Reshaping a minibinder for a DUF4431 domain-containing protein

The starting design is a minibinder of 79 residues that meets its target, a DUF4431 domain-containing protein from Gammaproteobacteria, mainly through its first and fourth helices.

Target sequence: MKTALVLLLLFNISAHSAECVSYIGTTVLAGKLTRHTFPEQPNYESIEKGDAAATYFFVSPHQPICVGEGKNNDGLEPAESEVTEIQLVFLDPKKSYHQLRPFLRKQVFCQGRIYHAHTGHHHSPVLLFDAECRPTHHSSGPARKAAQVRSM

Starting binder: RRPPPYNPDEYRLRLRRRLRRFIREHAGYDEDSPEFDAALDEVLARIAAGADPEEIFRLMREAFRVPRSAFLRFKALIQ

This is the structural model for those sequences.
Amino acid sequence: MKTALVLLLLFNISAHSAECVSYIGTTVLAGKLTRHTFPEQPNYESIEKGDAAATYFFVSPHQPICVGEGKNNDGLEPAESEVTEIQLVFLDPKKSYHQLRPFLRKQVFCQGRIYHAHTGHHHSPVLLFDAECRPTHHSSGPARKAAQVRSM
Amino acid sequence: RRPPPYNPDEYRLRLRRRLRRFIREHAGYDEDSPEFDAALDEVLARIAAGADPEEIFRLMREAFRVPRSAFLRFKALIQ
Repeated sequence: MKTALVLLLLFNISAHSAECVSYIGTTVLAGKLTRHTFPEQPNYESIEKGDAAATYFFVSPHQPICVGEGKNNDGLEPAESEVTEIQLVFLDPKKSYHQLRPFLRKQVFCQGRIYHAHTGHHHSPVLLFDAECRPTHHSSGPARKAAQVRSM
Repeated sequence: RRPPPYNPDEYRLRLRRRLRRFIREHAGYDEDSPEFDAALDEVLARIAAGADPEEIFRLMREAFRVPRSAFLRFKALIQ
């Protein structure tokens, strides 16, 4: 009785989170893994005029998402609507970029925490921090098919 | 489509809040004092100047008792 009630309360809390993604807790995003290159320091304006170039990975959901206004220990985080791309921030960028490069333009699930943009390196209004991404059941096709077909 | 152009004042304010939270979470304290604020402002200035993250983190360790194990999360936060 108590265990079932607690589980129902947890589900009800999740169901009532306003359908927008939350700044609080862990979020899973599904979408296409994409990448973009941006001009960065010193002027953040033009690679052709000498600014540095930086490339970042994004999850592009098939439908735009919203992020609900959030209050946490950091203060109030603004709501965001019609978010079409979410920049991924990795704990170990070299490792993560290497592992995820084969899945560019393919469907992925990415887990992390939602943050609002807060440096000049951020190129979407919200970010997925400590991002860990994995392919869906279709993303290992080339390597899987080559090995499996030969062994069959 | 694209986010607005980089707003240094707004982003600096958010980063300052993120750094205070980072210090609280990894070093176990938060402080509202001129000395704490001055050290935090020095960290922000070095981030804005593009200093090496390892050098900035050394300042974080010296000023705020942040443990060595927090480096990768710090680097991610300021990138």

The first helix lies along the target's histidine-rich loop around His118 and forms salt bridges with its Asp74 and Glu77. The fourth reaches the target's Leu91, Asp130 and His118. Every structure and change in binding here is computed, not measured. Each mutant is built on the current lead, the best binder so far, and compared with it.

With glycine in place of Ala76, the modelled interface is plausibly less stable. Alanine only grazes the target's Val89, Phe90 and Phe129, yet the mutant has no reliable pose. Glycine's flexibility may weaken the fourth helix.

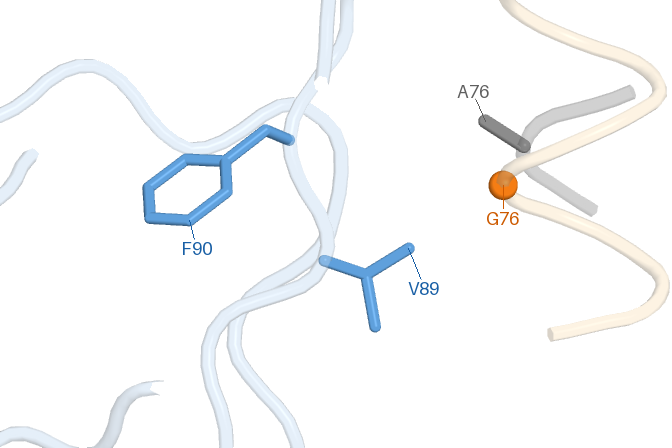
Glycine in place of Ala76 near the target's Val89 and Phe90, with the old side chain gray, the new orange and target residues blue. Each close-up shows one of several predicted models, with close polar atoms joined by dashes; the description keeps to bonds found in a majority of the models.

With phenylalanine in place of Tyr11 and isoleucine in place of Leu15, the predicted hold loosens. Tyr11 lies against the target's Ala117, His118 and Thr119, and Leu15 against His118. The pose becomes uncertain, and either substitution could be responsible.

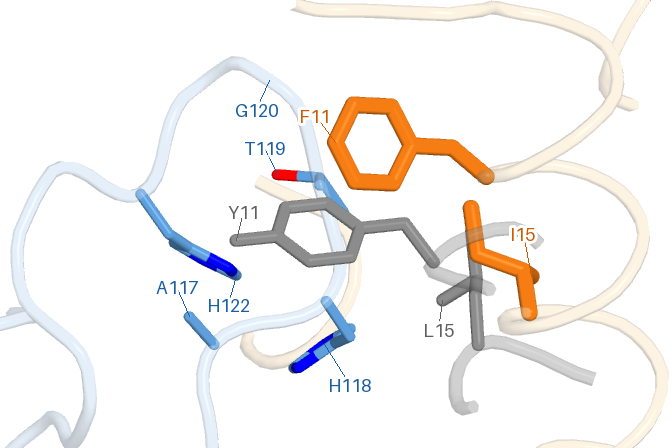
Phenylalanine at 11 and isoleucine at 15, by the target's Ala117, His118 and Thr119.

For methionine in place of Leu15, predicted binding is down, again without a dependable pose. Leucine's particular shape may suit the target's His118, since hydrophobicity alone does not seem enough.

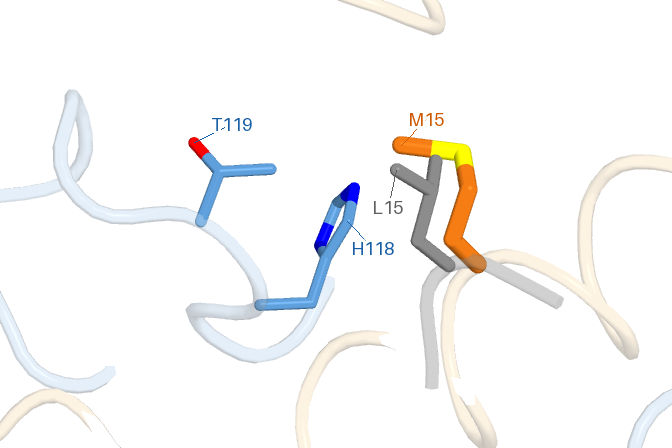
Methionine in place of Leu15, by the target's His118 and Thr119.

With tyrosine in place of Arg18, the binder is expected to grip better. Arginine's salt bridges to the target's Asp74 and Glu77 go, but tyrosine keeps the packing against Tyr115 and His118, adds Leu76 and hydrogen bonds to the His116 backbone. A ring with a polar tip seems to suit this aromatic patch. This becomes the current lead.

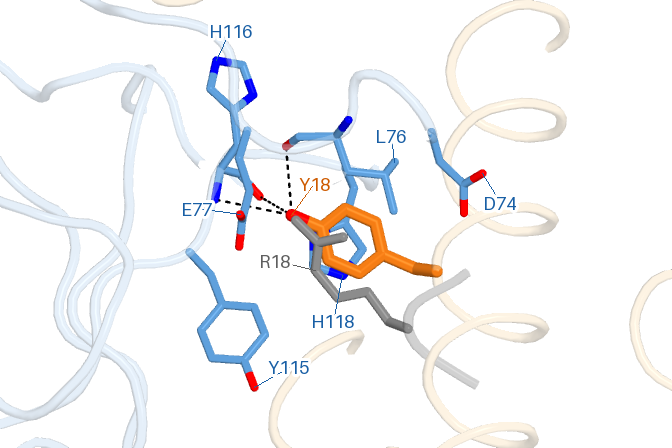
Tyrosine in place of Arg18, among the target's Glu77, Tyr115, His116 and His118.

Serine in place of Arg14, with histidine in place of Gln79, appears to compromise predicted binding. Arg14 rests on the target's His118, while Gln79 just brushes His121. The mutant cannot be placed with confidence.

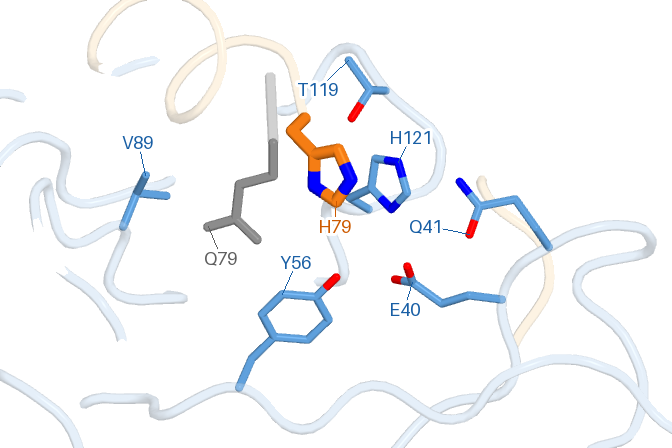
Histidine in place of Gln79, near the target's Thr119 and His121.

With serine in place of Arg14 alone, the modelled interface is plausibly far less stable, and no clear pose emerges. Serine is probably too short to cover the target's His118 as arginine does.

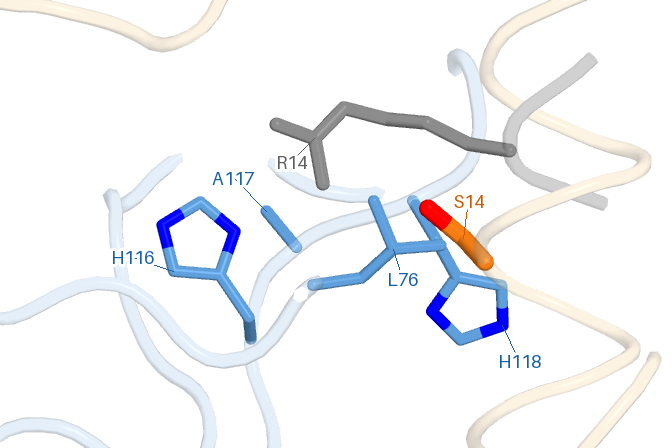
Serine in place of Arg14, by the target's His116 and His118.

With glutamate in place of Arg14 and glycine in place of Ala76, the predicted hold loosens sharply. Arg14 loses its length and positive charge beside the target's His118, and Ala76 its methyl against Leu91. The pose is unresolved, and the blame cannot be divided.

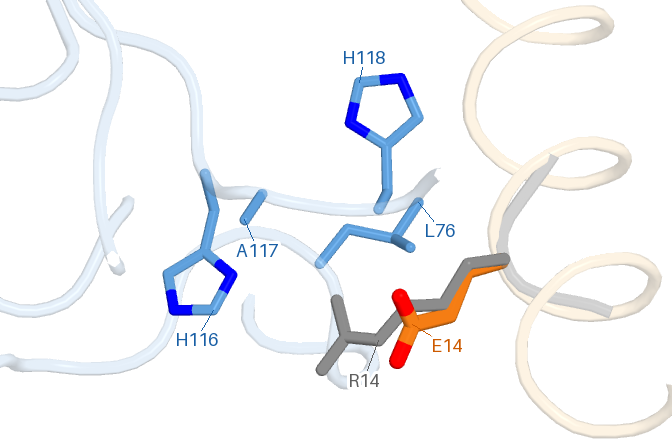
Glutamate in place of Arg14, near the target's Leu76 and His118.

For phenylalanine in place of Arg21 and methionine in place of Ile78, predicted binding is flat. Position 21 gives up a salt bridge to the target's Glu77 but escapes the like charge of Arg113, effects that may cancel. Methionine meets the target's Thr119, as isoleucine does. The current lead stays.

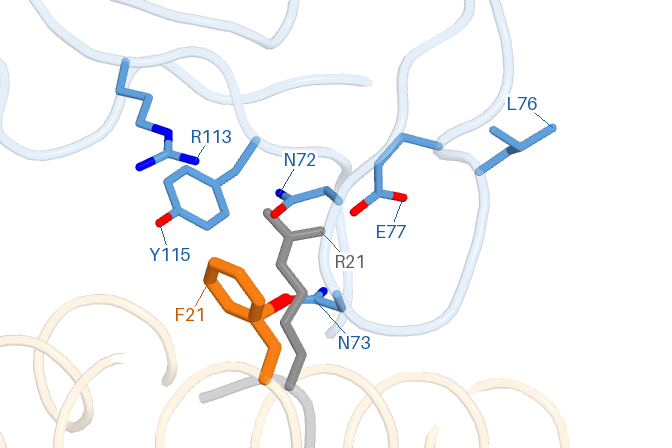
Phenylalanine in place of Arg21, near the target's Asn73, Glu77 and Arg113.

With arginine in place of Leu77, the binder is expected to grip much worse. Leucine nestles against the target's Tyr115, His118 and Phe129, where a charge is probably hard to bury. The mutant finds no convincing pose.

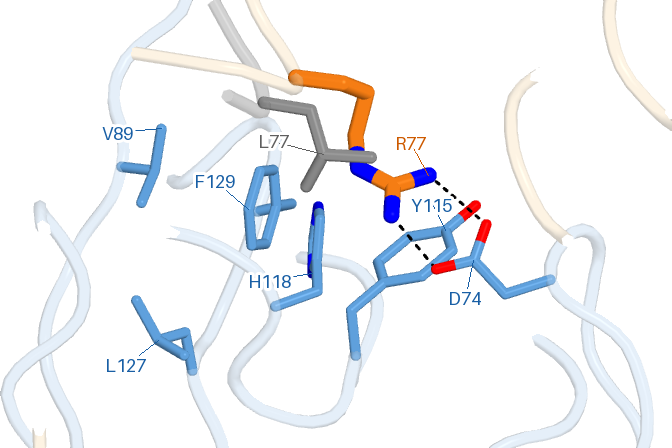
Arginine in place of Leu77, by the target's Tyr115, His118 and Phe129.

Phenylalanine in place of Tyr11, with histidine in place of Arg14, appears to compromise predicted binding. Both original residues touch the target's His118, and Tyr11 extends to Thr119 and Gly120. With the pose in doubt, neither substitution can be singled out.

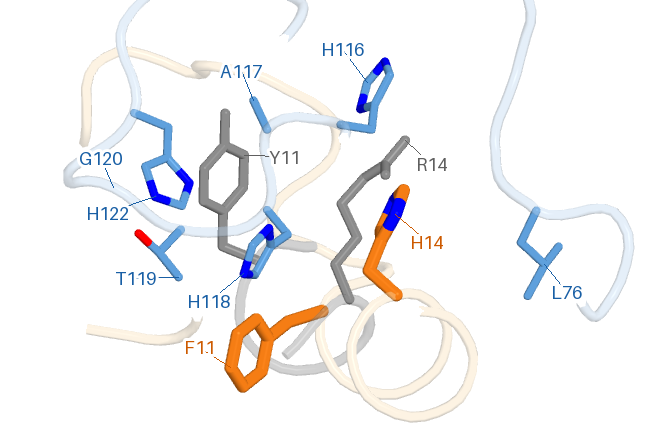
Phenylalanine at 11 and histidine at 14, along the target's His116 to Gly120.

With methionine in place of Arg1, the modelled interface is plausibly less stable and the pose unreliable. Arginine lies against the target's Glu82, so a positive charge may help near that acidic residue.

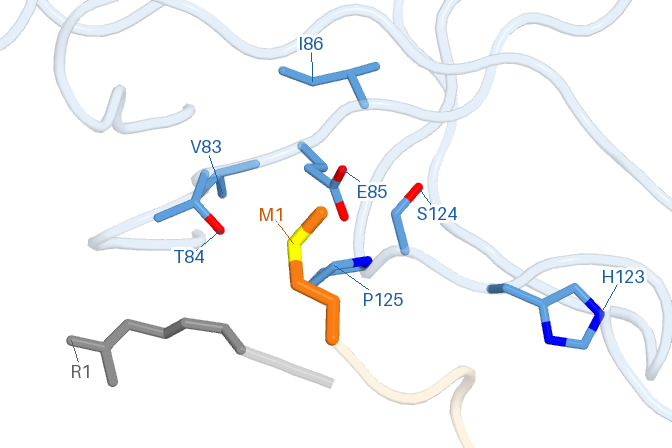
Methionine in place of Arg1, near the target's Glu85 and His123.

With asparagine in place of Arg24, the predicted hold loosens and the pose becomes uncertain. Arg24 has no consistent partner on the target, so contacts do not explain this.

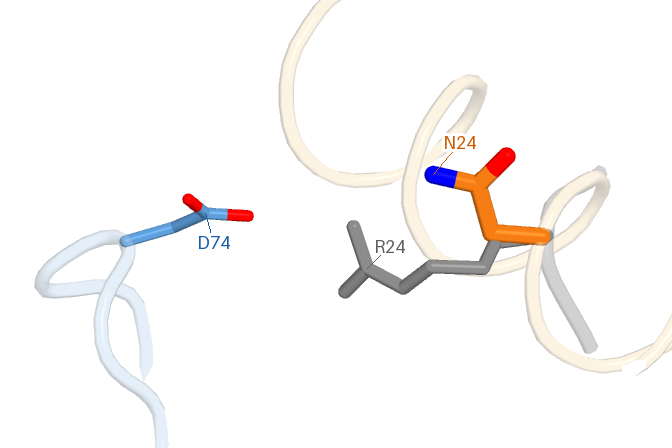
Asparagine in place of Arg24, laid onto the earlier pose, with the target's Asp74.

For lysine in place of Arg21, predicted binding is up by a wide margin. Lysine loses the salt bridge to the target's Glu77 and still sits near Arg113, so its own contacts offer no explanation. The gain may be indirect: the binder's Arg14 now hydrogen bonds to the target's Leu76 backbone and presses against His116. This becomes the current lead.

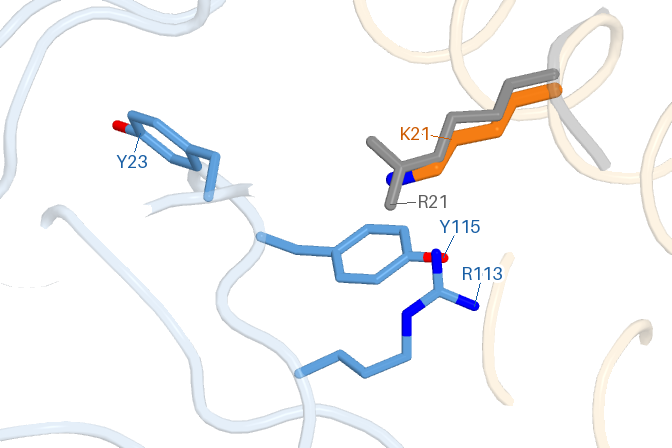
Lysine in place of Arg21, with the old binder laid onto the new pose, near the target's Arg113 and Tyr115.

With histidine in place of Tyr18, the binder is expected to grip far worse. Tyrosine hydrogen bonds to the target's Glu77 and His116 backbone. Histidine stays against Tyr115 and bonds to His118 instead, but is probably too short for the old partners, and the binder shifts.

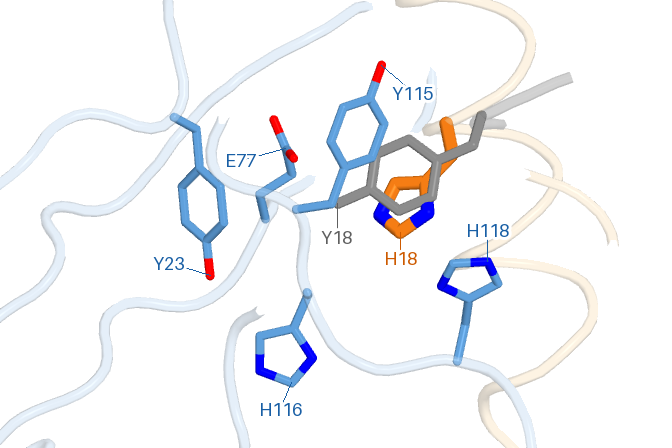
Histidine in place of Tyr18, among the target's Glu77, Tyr115, His116 and His118.

Glutamine in place of Arg14, with methionine in place of Leu72, appears to compromise predicted binding severely. Arg14 hydrogen bonds to the target's His116 and the backbones of Leu76 and Ala117, whereas glutamine only skims Ala117 and His118. Position 72 loses a faint touch on the target's Leu91, and the binder moves. The lost bonds are the likelier cause, though this pair cannot establish it.

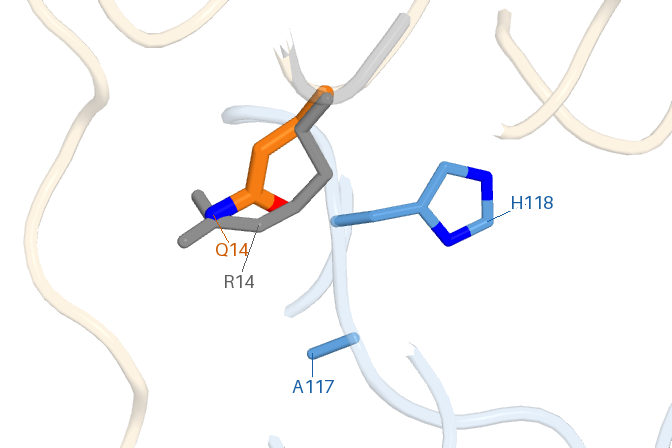
Glutamine in place of Arg14, with the old binder laid onto the new pose, by the target's Ala117 and His118.

With phenylalanine in place of Tyr18, the modelled interface is plausibly much less stable. The ring still meets the target's Tyr115 and His118, but its hydrogen bonds vanish, the pose shifts and the binder's Arg14 loses its bonds too. Only a hydroxyl is removed, which suggests that it steadies the whole arrangement.

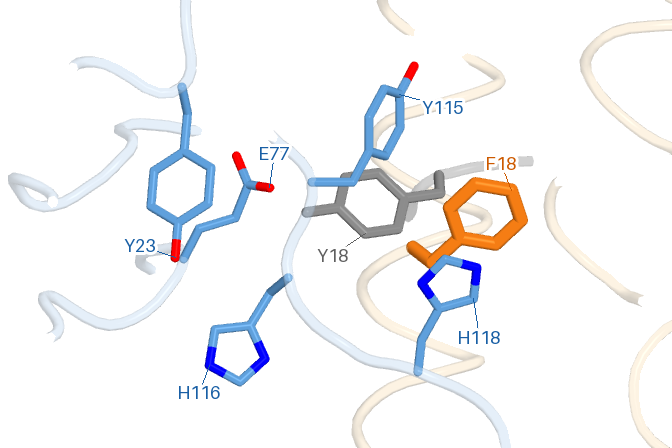
Phenylalanine in place of Tyr18, among the target's Glu77, Tyr115, His116 and His118.

With tyrosine in place of Pro3 and methionine in place of Arg17, the predicted hold tightens. Methionine gives up a hydrogen bond to the target's Asn72 backbone and settles against Leu76 and Glu77. Like proline, tyrosine touches the target only lightly, around His123, but the binder's Pro4 now meets the target's Pro125. Either substitution may be helping, and both enter the current lead.

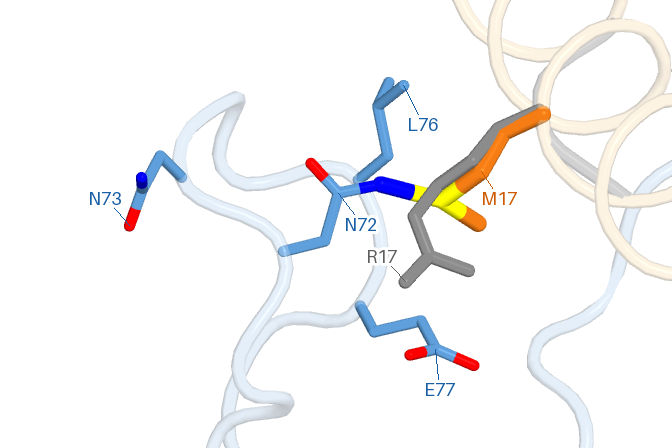
Methionine in place of Arg17, by the target's Asn72, Leu76 and Glu77.

For leucine in place of both Tyr3 and Tyr11, predicted binding is steeply down. Position 3 loses its light contacts, and position 11 keeps the target's His118 but lets go of Ala117 and Thr119. The binder shifts and its Arg14 loses hydrogen bonds. The smaller side chain at 11 may be responsible, but it is not tested alone.

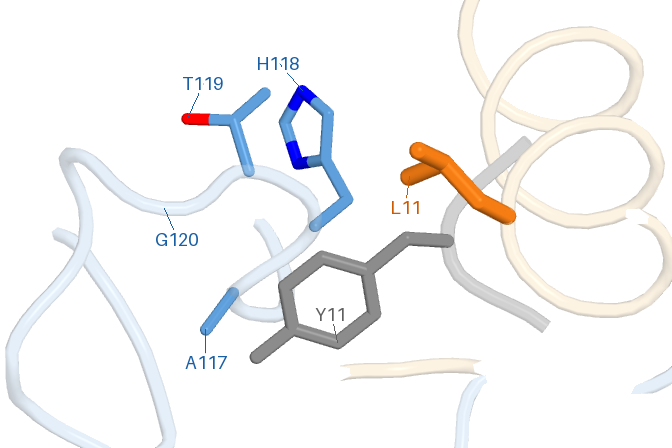
Leucine in place of Tyr11, along the target's Ala117, His118 and Thr119.

The best design overall carries Tyr3, Met17, Tyr18 and Lys21. It is predicted to bind far better than the start, with a confidently modelled interface.

Final binder: RRYPPYNPDEYRLRLRMYLRKFIREHAGYDEDSPEFDAALDEVLARIAAGADPEEIFRLMREAFRVPRSAFLRFKALIQ

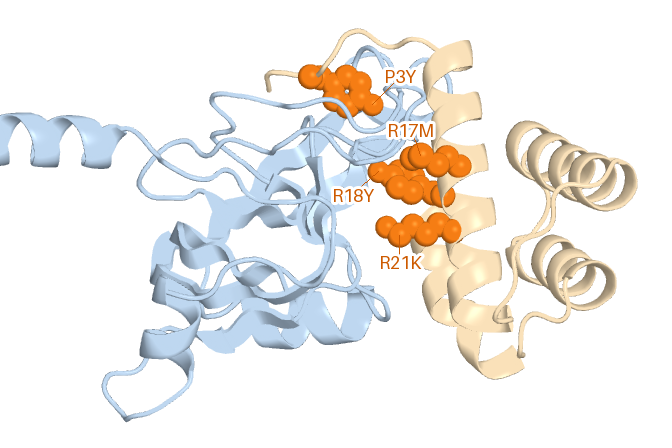
The final complex, with the target pale blue, the binder pale orange and side chains that differ from the start as orange spheres.

The predictions favor a binder that surrounds the target's His118 with Tyr11, Arg14, Leu15 and Tyr18. Position 18 wants an aromatic ring with a hydroxyl that reaches the target's Glu77 and His116 backbone. Position 14 wants arginine's length and hydrogen bond donors, and position 15 favors leucine. Tyrosine looks the safest choice at 11, though it is only ever changed alongside other residues.

On the fourth helix, the predictions favor hydrophobic Leu77 against the target's Tyr115 and Phe129, with Ala76 beside it. At the edges, they prefer lysine to arginine at 21, support Tyr3 and Met17 as a pair, and keep Arg1 and Arg24. They argue against shortening 14, removing the hydroxyl at 18, putting glycine at 76 or placing a positive charge at 77.